Researcher: The target is a DUF1934 domain-containing protein from Paenibacillus: MNHKQHVWIEFDSTQDNEKVSQQMAGEWYIKGKAFYITYEEQTEAGTIRHLLRYEPSELKVMRKGALESEQIYRMHERRQGYYDNRIVKLELQAYTHQLAIRDQYDQVVLGLPSKLPFSLIWEYDLFVGEQATGRFKLRLLLKEATK

The starting binder is a nanobody, numbered sequentially along its chain: QVQLQESGGGLVQAGGSLRLSCAASERIDVSYSMGWFRQGPGKEREFAAAIRWVLEIKYYADSVKGRFTISRDNDKNTVYLQMNSLKPDDTAVYYCAARKYSDKGSVRDEDSYDYWGQGTQVTVSS

Folding the sequences together gives this model.
């Protein structure tokens, strides 16, 4: 039986050469051969609910609510996803340059992390058709929610 | 060649609101960002806000976060800057600009923008 664990998430990103940092509360749990992270983001258009599923060598990121999207990331693969922001619906592709889990000592975890804290890191190029339209580097640091 | 036309500037009391518009002469595709820059009296031009056209990723200068909102209308090829809680320090000529995605520079760097409007004056009186 896997329990959902309440976590504090530090989100850091470089989006098109711009750095963005956020902090939020979320949940982390292991189920089968994967772990899951859930959190909510408040935006001007409404709430976006995030669900990330990680297994070794594959990350799936799903968003629902004010923005709907789904994208798979696998090292050195161009994978198709979709994006729907209520105004446009696009088929996108992501080519992944980096996908890793790092433990509290900044060492790579080859399987699933056994304990907090850990970081999930991925970096990719985003395409519409054959045209590159962005470069993104993302890091989620998950920590125990204390007190 | 993309031509940009700003409108919506004017005189407003401190604490008030204005909405700037910038219409583009050609269809904006997924690779473009639209931005707003401003130049106050005796100051250098500075970044205010930018938006990725299709993906709607938004960027703000720290000085305007929480007060300004950038948005767009895809059908009208128009970007908007909603300016709330205006302060005298927001007095400036506001310029609309467009850049095509590139792996060099950033949306904050005015030198990365290929197309510019002529500007619209915003004056905030105390």
């Amino acid at each position: 039986m896997n329990h959902k664990q309440h976590v504090w998430i530090e989100f850091d990103s470089t989006q098109d050469n711009e750095k963005v940092s956020q902090q939020m509360a979320g949940e982390w749990y292991i189920k089968g051969k994967a772990f899951y992270i859930t959190y909510e983001e408040q935006t001007e258009a409404g709430t976006i609910r995030h669900l990330l599923r990680y297994e070794p060598s594959e990350l799936k990121v799903m968003r629902k609510g004010a923005l709907e999207s789904e994208q798979i990331y696998r090292m050195h693969e161009r994978r198709q996803g979709y994006y729907d922001n209520r105004i446009v619906k696009l088929e996108l592709q992501a080519y992944t340059h980096q996908l890793a889990i790092r433990d509290q000592y900044d060492q790579v975890v080859l399987g699933l992390p056994s304990k907090l804290p850990f970081s999930l890191i991925w970096e990719y190029d985003l395409f519409v058709g054959e045209q590159a339209t962005g470069r993104f580097k993302l890091r989620l640091l998950l920590k125990e929610a204390t007190k | 060649q993309v031509q940009l036309q700003e409108s919506g500037g004017g005189l407003v009391q401190a604490g008030g609101s204005l909405r700037l518009s910038c219409a583009a002469s050609e269809r904006i595709d997924v690779s473009y960002s639209m931005g707003w820059f401003r130049q106050g009296p005796g100051k250098e031009r500075e970044f205010a806000a930018a938006i990725r056209w299709v993906l709607e990723i938004k960027y703000y200068a720290d000085s305007v976060k929480g007060r300004f909102t950038i948005s767009r209308d895809n059908d009208k090829n128009t970007v908007y800057l909603q300016m709330n809680s205006l302060k005298p320090d927001d007095t400036a000529v506001y310029y609309c600009a467009a850049r095509k995605y590139s792996d060099k520079g950033s949306v904050r760097d005015e030198d990365s923008y290929d197309y510019w409007g002529q500007g619209t004056q915003v004056t905030v009186s105390s």

Modeller: None of these binders has been made or tested, so all structures and binding effects are predictions.

Researcher: If I introduce leucine in place of Tyr101 and glycine in place of Ser102 in the binder's CDR3, does binding go down?

Modeller: Yes, predicted binding drops, so the starting design remains the parent, the one we build on. Tyr101 rests against the target's Asp16, Thr133 and Gly134, while Ser102 only grazes target Asn17. The variant has no reliable placement on the target. Losing the ring or loosening the loop with glycine could be responsible, but this step cannot separate the mutations.

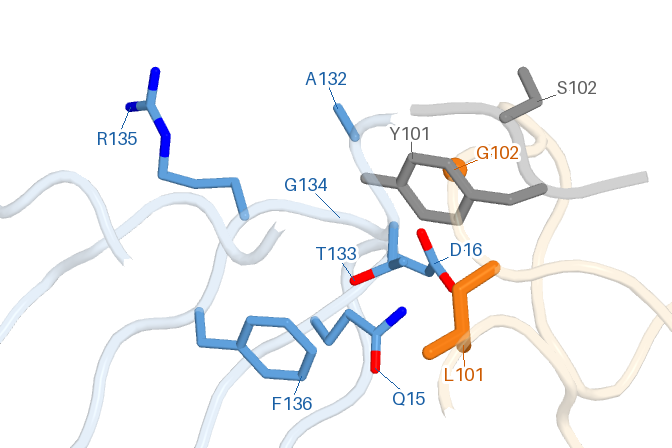
Leucine in place of Tyr101 and glycine in place of Ser102, with old side chains gray, new ones orange and target residues, including Asp16, Thr133 and Gly134, blue. In every panel, a dashed line is a polar contact in that particular model; the text follows the consensus of the predictions, so the two can differ.

Researcher: Does proline in place of Asp103, also in CDR3, improve complementarity with the target?

Modeller: Yes, modelled binding improves, and this becomes the parent. The backbone of Asp103 hydrogen-bonds to Asn17 in a target loop. Proline only brushes that residue, while the binder's framework Asn74 gains contact with target Ile87. The local contacts don't explain the gain, though proline restricts the backbone and may hold CDR3 in a useful shape.

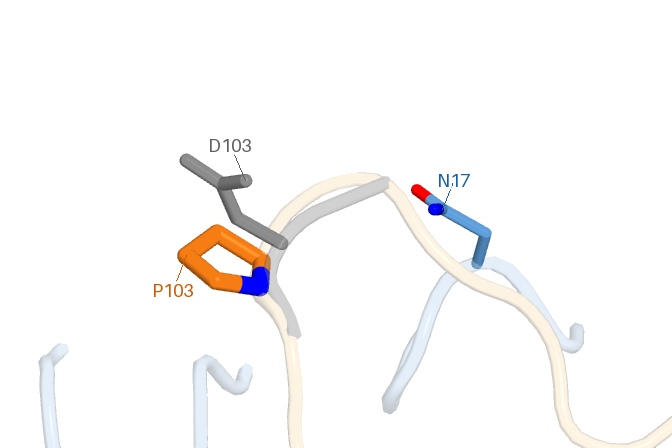
Proline in place of Asp103, beside target Asn17.

Researcher: Would methionine in place of Tyr101 strengthen the binder's grip?

Modeller: No, predicted binding stays roughly where it was, and the parent is kept. Here Tyr101 lies against target Asp16, Ala132, Thr133 and Gly134 and hydrogen-bonds to the backbone of target Arg135. Methionine retains only Thr133, and the binder shifts. Its Val30 loses its hold on target Thr133, and its Val54 loses a backbone hydrogen bond to target Asn85. Its Pro103, however, settles against target Ala132 and Gly134, which may compensate.

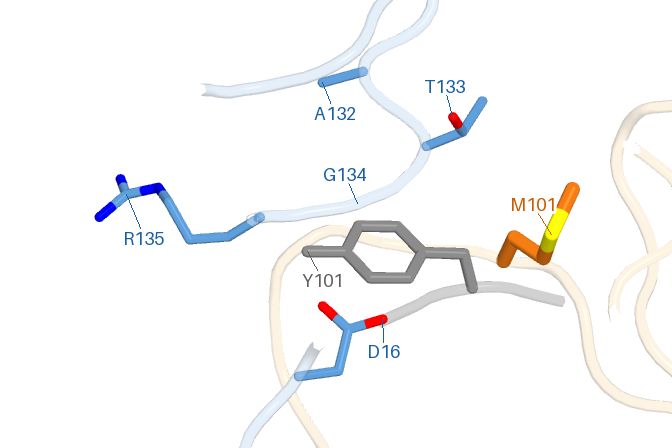
Methionine in place of Tyr101, with target Asp16 and Ala132 through Arg135.

Researcher: How would you classify tyrosine in place of Arg52, in CDR2, together with phenylalanine in place of Tyr101: affinity-enhancing, affinity-reducing or neutral?

Modeller: Affinity-reducing, by prediction. The parent's Arg52 forms a salt bridge with target Asp16 and hydrogen-bonds to the side chain and backbone of target Thr133. Tyrosine lacks that positive charge, and phenylalanine lacks the hydroxyl that Tyr101 can offer target Arg135. Either loss could matter, and the variant's bound arrangement is uncertain.

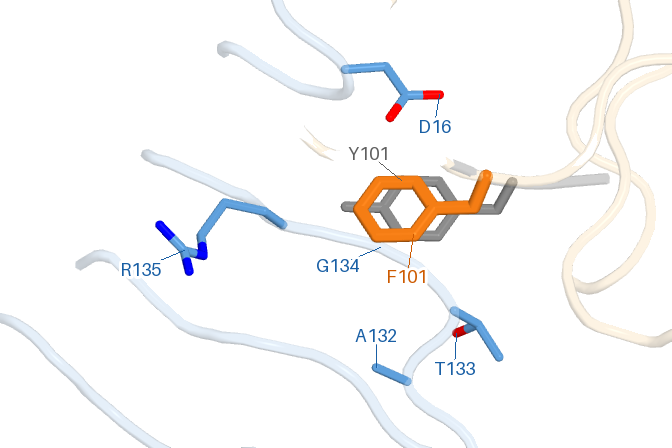
Phenylalanine in place of Tyr101, with target Asp16, Thr133 and Arg135.

Researcher: So if I introduce only asparagine in place of the binder's Arg52, does binding go down?

Modeller: Yes, it is predicted to drop. Asparagine can form hydrogen bonds, but it is short and neutral. No dependable pose emerges, so I can only infer that it fails to link target Asp16 and Thr133 as the long, charged arginine does.

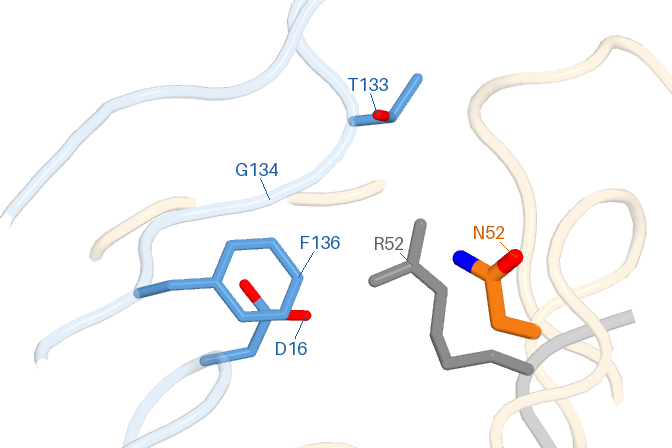
Asparagine in place of Arg52, near target Asp16, Thr133 and Phe136.

Researcher: Does phenylalanine in place of that same Arg52 improve the fit?

Modeller: No, computed binding worsens sharply, and arginine stays. Phenylalanine supplies neither the charge for target Asp16 nor side-chain hydrogen bonds for target Thr133. Its own contacts cannot be assigned with confidence, but the result suggests that bulk is no substitute for arginine's polar interactions.

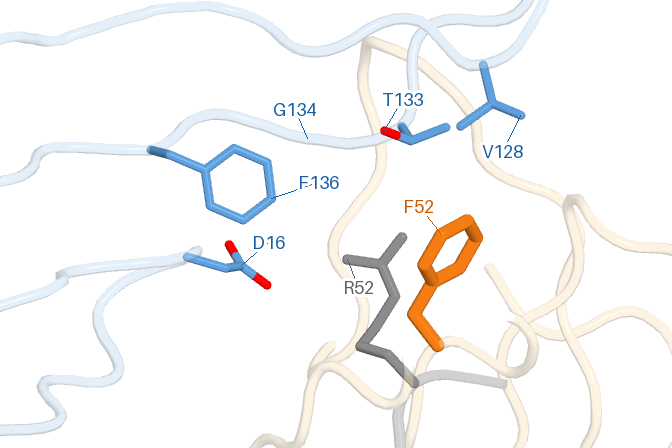
Phenylalanine in place of Arg52, near target Asp16, Val128, Thr133 and Phe136.

Researcher: Would alanine in place of Gly105 and tyrosine in place of Arg108, both in CDR3, strengthen the grip?

Modeller: No, they weaken the predicted grip, and neither is kept. The parent's Gly105 hydrogen-bonds through its backbone to target Asn17, and its Arg108 lies along target Glu18, forming a salt bridge. Tyrosine gives up that charge pairing, and alanine might strain the loop. With no trustworthy pose and both changed together, I can't apportion the loss.

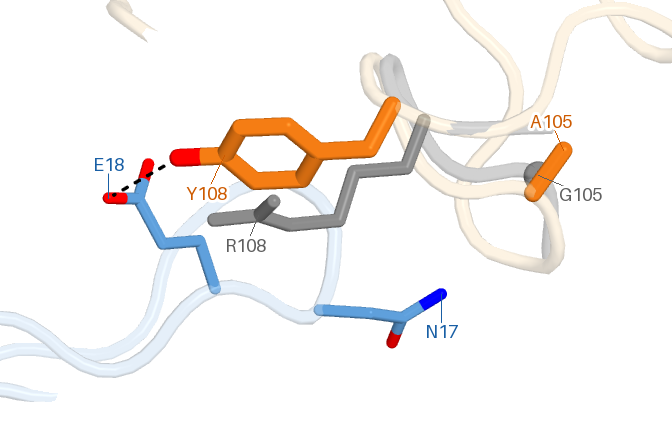
Alanine in place of Gly105 and tyrosine in place of Arg108, with target Asn17 and Glu18.

Researcher: Is isoleucine in place of Val107, in the same loop, affinity-enhancing, affinity-reducing or neutral?

Modeller: Neutral in the prediction, so the parent stands. Val107 sits against target Glu18, whereas the larger isoleucine just skims target Asp16. The binder's Ser106 also loses its hydrogen bond to target Glu18, and its Val30 stops packing against target Thr133. The contacts don't explain why these losses cost so little.

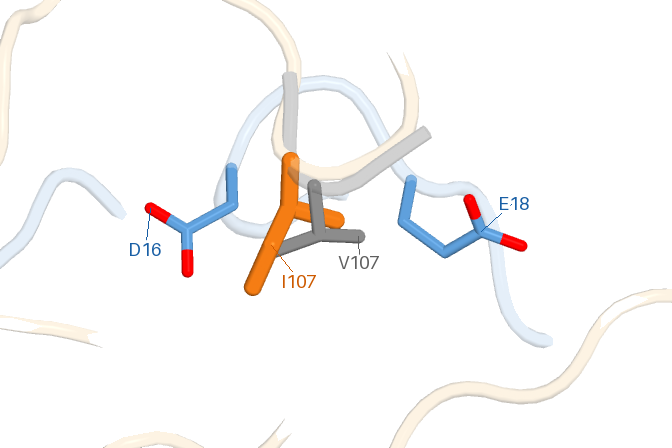
Isoleucine in place of Val107, with target Asp16 and Glu18.

Researcher: If I introduce serine in place of Val30, in CDR1, and phenylalanine in place of Tyr59, in CDR2, does binding go down?

Modeller: Yes, modelled binding drops, and both are set aside. The parent's Val30 nestles against target Leu90, Val128 and Thr133, with a backbone hydrogen bond to that threonine, and its Tyr59 leans on target Glu18. Small, polar serine may suit the largely hydrophobic patch poorly, but losing the tyrosine hydroxyl could also contribute. The variant's placement is too uncertain to tell.

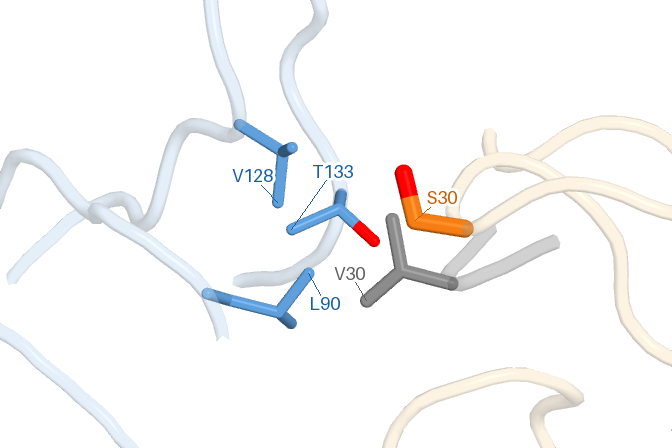
Serine in place of Val30, with target Leu90, Val128 and Thr133.

Researcher: Do threonine in place of Val54, in CDR2, and proline in place of Gly105, in CDR3, improve complementarity?

Modeller: No, predicted binding becomes much worse, with no convincing bound arrangement. Val54 contacts target Leu90 and makes a backbone hydrogen bond to target Asn85, while Gly105 makes one to target Asn17. Threonine brings a hydroxyl to a greasy contact, and proline removes glycine's backbone NH and flexibility. Either could do the damage.

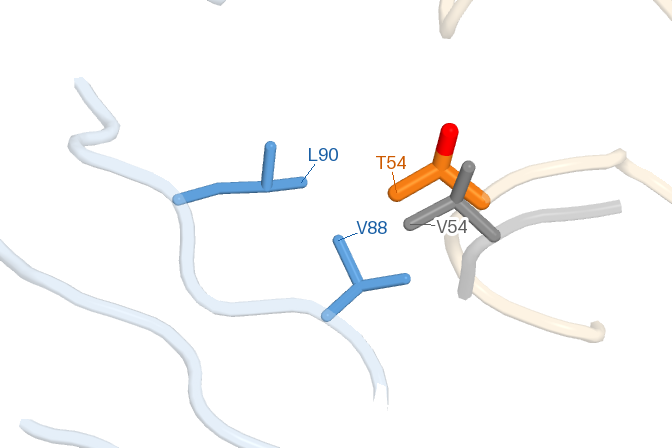
Threonine in place of Val54, near target Val88 and Leu90.

Researcher: Would glycine in place of Glu56, in CDR2, together with methionine in place of Tyr101 strengthen the binder's grip?

Modeller: Yes, the pair strengthens predicted binding and joins Pro103 in the new parent. Glu56 has no stable partner on the target, and glycine only grazes target Tyr83. Met101 keeps just the contact with target Asp16. Elsewhere, binder Ser102 gains a backbone-to-backbone hydrogen bond with target Thr133, binder Tyr59 meets target Gln15, and binder Pro103 meets target Ala132. The binder's Val30 and Asn74 let go of target Thr133 and Ile87, respectively.

Methionine alone is neutral on the same parent, so Gly56 appears to make the difference, at least alongside it. Perhaps it lets CDR2 turn more easily.

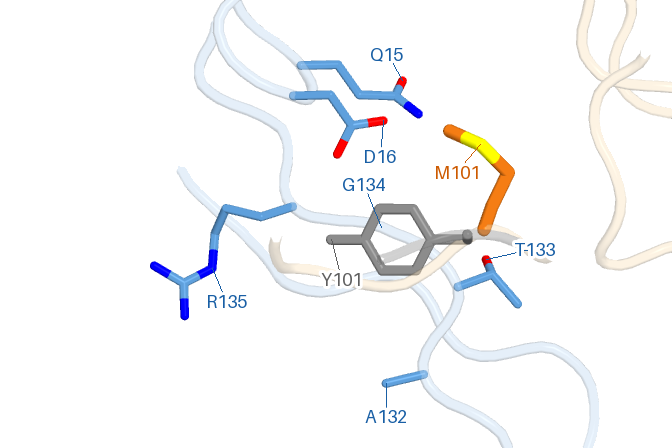
Methionine in place of Tyr101, with target Gln15, Asp16 and Ala132 through Arg135.

Researcher: How would you classify the effect on affinity of asparagine in place of Ile57, in CDR2?

Modeller: Affinity-enhancing, as modelled, and it is carried forward. Isoleucine lies against target Phe136, whereas asparagine hydrogen-bonds to target Gln15. The binder's Asn74 also picks up contact with target Val88. This position can reach both hydrophobic and polar groups, and satisfying the glutamine's amide seems the better use of it.

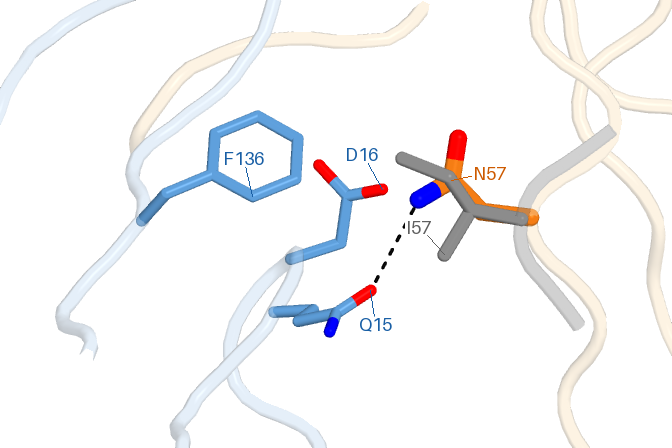
Asparagine in place of Ile57, with target Gln15, Asp16 and Phe136.

Researcher: If I introduce arginine in place of Trp53, also in CDR2, does binding go down?

Modeller: Yes, computed binding drops steeply, so tryptophan stays. Trp53 has no persistent contact with the target, and the variant cannot be placed reliably, so contacts don't explain this. The ring may support the binder's own loops, or another positive charge beside its Arg52 may be disruptive.

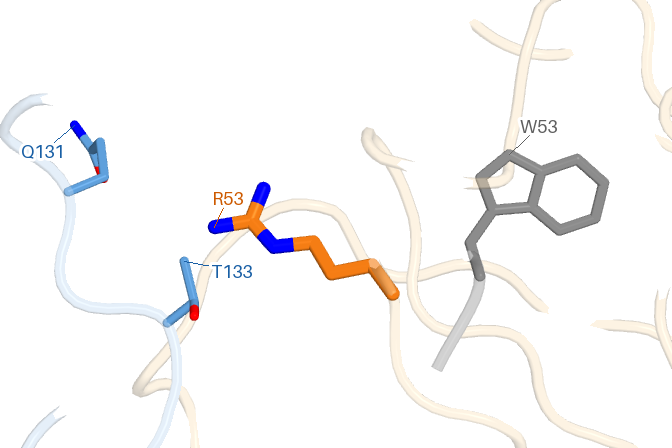
Arginine in place of Trp53, laid onto the parent's pose near target Gln131 and Thr133.

Researcher: Do leucine in place of Ile28, in CDR1, and isoleucine in place of Val107, in CDR3, improve complementarity?

Modeller: No, predicted binding is essentially unchanged, and the parent is retained. Neither side chain at position 28 engages the target steadily, and Ile107 rests against target Glu18 as valine does. The binder's Val54 loses contact with target Leu90 at little apparent cost.

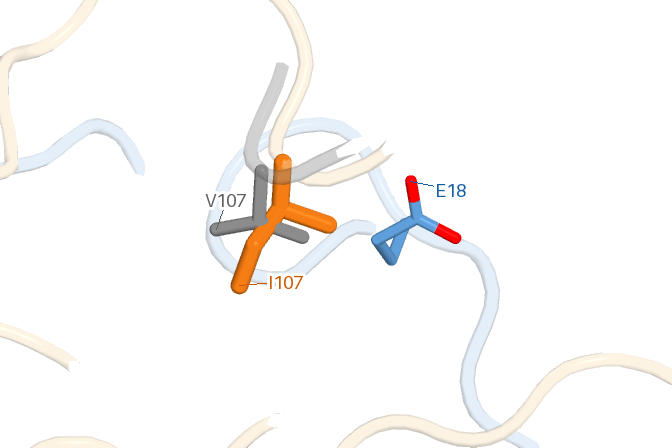
Isoleucine in place of Val107, beside target Glu18.

Researcher: Would leucine in place of Ile28 on its own strengthen the binder's grip?

Modeller: No, modelled binding stays about level, so the mutation isn't adopted. Again position 28 has no lasting target contact, and binder Val54 parts from target Leu90. Exchanging similar hydrophobic side chains seems tolerated here, and the paired step is unlikely to hide opposing effects.

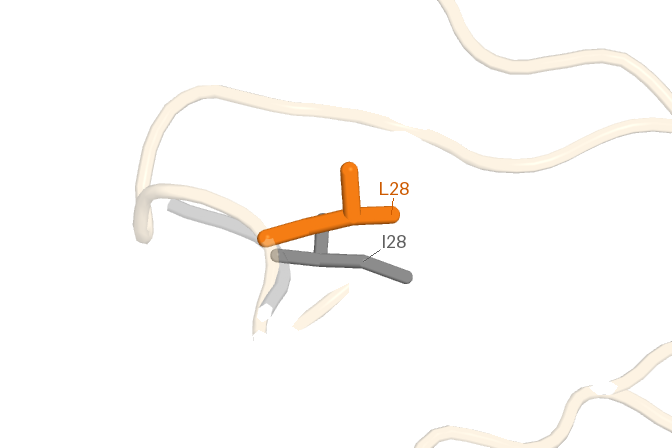
Leucine in place of Ile28, with no target residue close enough to be drawn.

Researcher: Is leucine in place of the binder's Met101 affinity-enhancing, affinity-reducing or neutral?

Modeller: Strongly affinity-reducing in the prediction, so methionine stays. Methionine lies against target Asp16, but leucine contacts target Thr133 instead. Binder Arg52 gains packing with target Phe136, while binder Val30 loses target Val128 and binder Pro103 loses target Gly134. Branched leucine may lack the reach toward Asp16 that methionine and tyrosine can have. That contact is unlikely to be the whole story, since methionine loses it without penalty in the earlier single mutation.

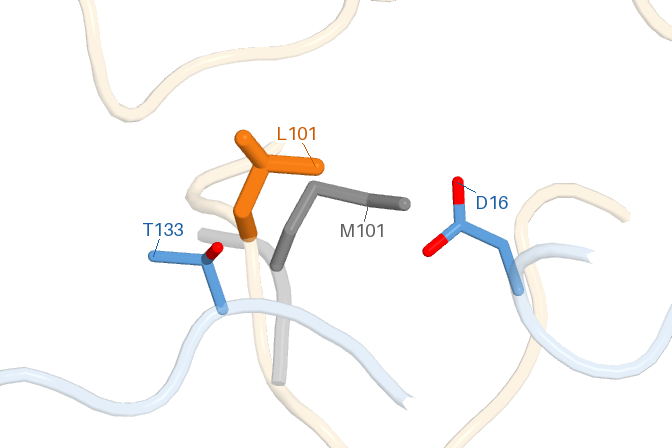
Leucine in place of Met101, with target Asp16 and Thr133.

Researcher: Which design comes out best overall?

Modeller: The one with glycine in place of Glu56, asparagine in place of Ile57, methionine in place of Tyr101 and proline in place of Asp103. It is predicted to bind far better than the start, with moderate confidence in its interface. Its sequence is: QVQLQESGGGLVQAGGSLRLSCAASERIDVSYSMGWFRQGPGKEREFAAAIRWVLGNKYYADSVKGRFTISRDNDKNTVYLQMNSLKPDDTAVYYCAARKMSPKGSVRDEDSYDYWGQGTQVTVSS

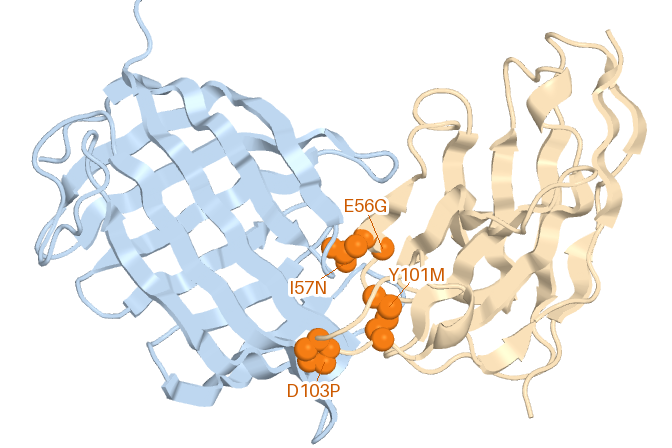
The whole final complex, with the target pale blue, the binder pale orange and the side chains that differ from the start as orange spheres.

Researcher: What does this target want from a binder?

Modeller: The predictions favor a long, positive side chain at binder position 52, where arginine links target Asp16 and Thr133. They also favor an amide at 57 to hydrogen-bond with target Gln15, alongside binder Tyr59, which covers target Gln15, Asp16 and Glu18. The binder's Lys58 pairs with target Glu44.

On the hydrophobic side, the favored design keeps compact nonpolar residues. Its Val30 meets target Leu90 and Val128, and its Val54 meets target Tyr83, Val88 and Leu90. Its Leu55 also lies against that tyrosine, with CDR2 backbone hydrogen bonds reaching target Tyr83 and Asn85.

In CDR3, the predictions favor proline at 103, and methionine at 101 when paired with glycine at 56 in CDR2. The CDR3 backbone hydrogen-bonds to target Thr133 and Asn17, while binder Ser106, Val107 and Arg108 surround target Glu18 with hydrogen bonding, packing and opposite charge.

They disfavor the neutral replacements tried for binder Arg52, leucine at 101, and arginine in place of Trp53, even though that tryptophan makes no steady target contact. More polar residues at 30 or 54, and replacements for binder Gly105 or Arg108, also warrant caution, although that evidence comes only from paired mutations.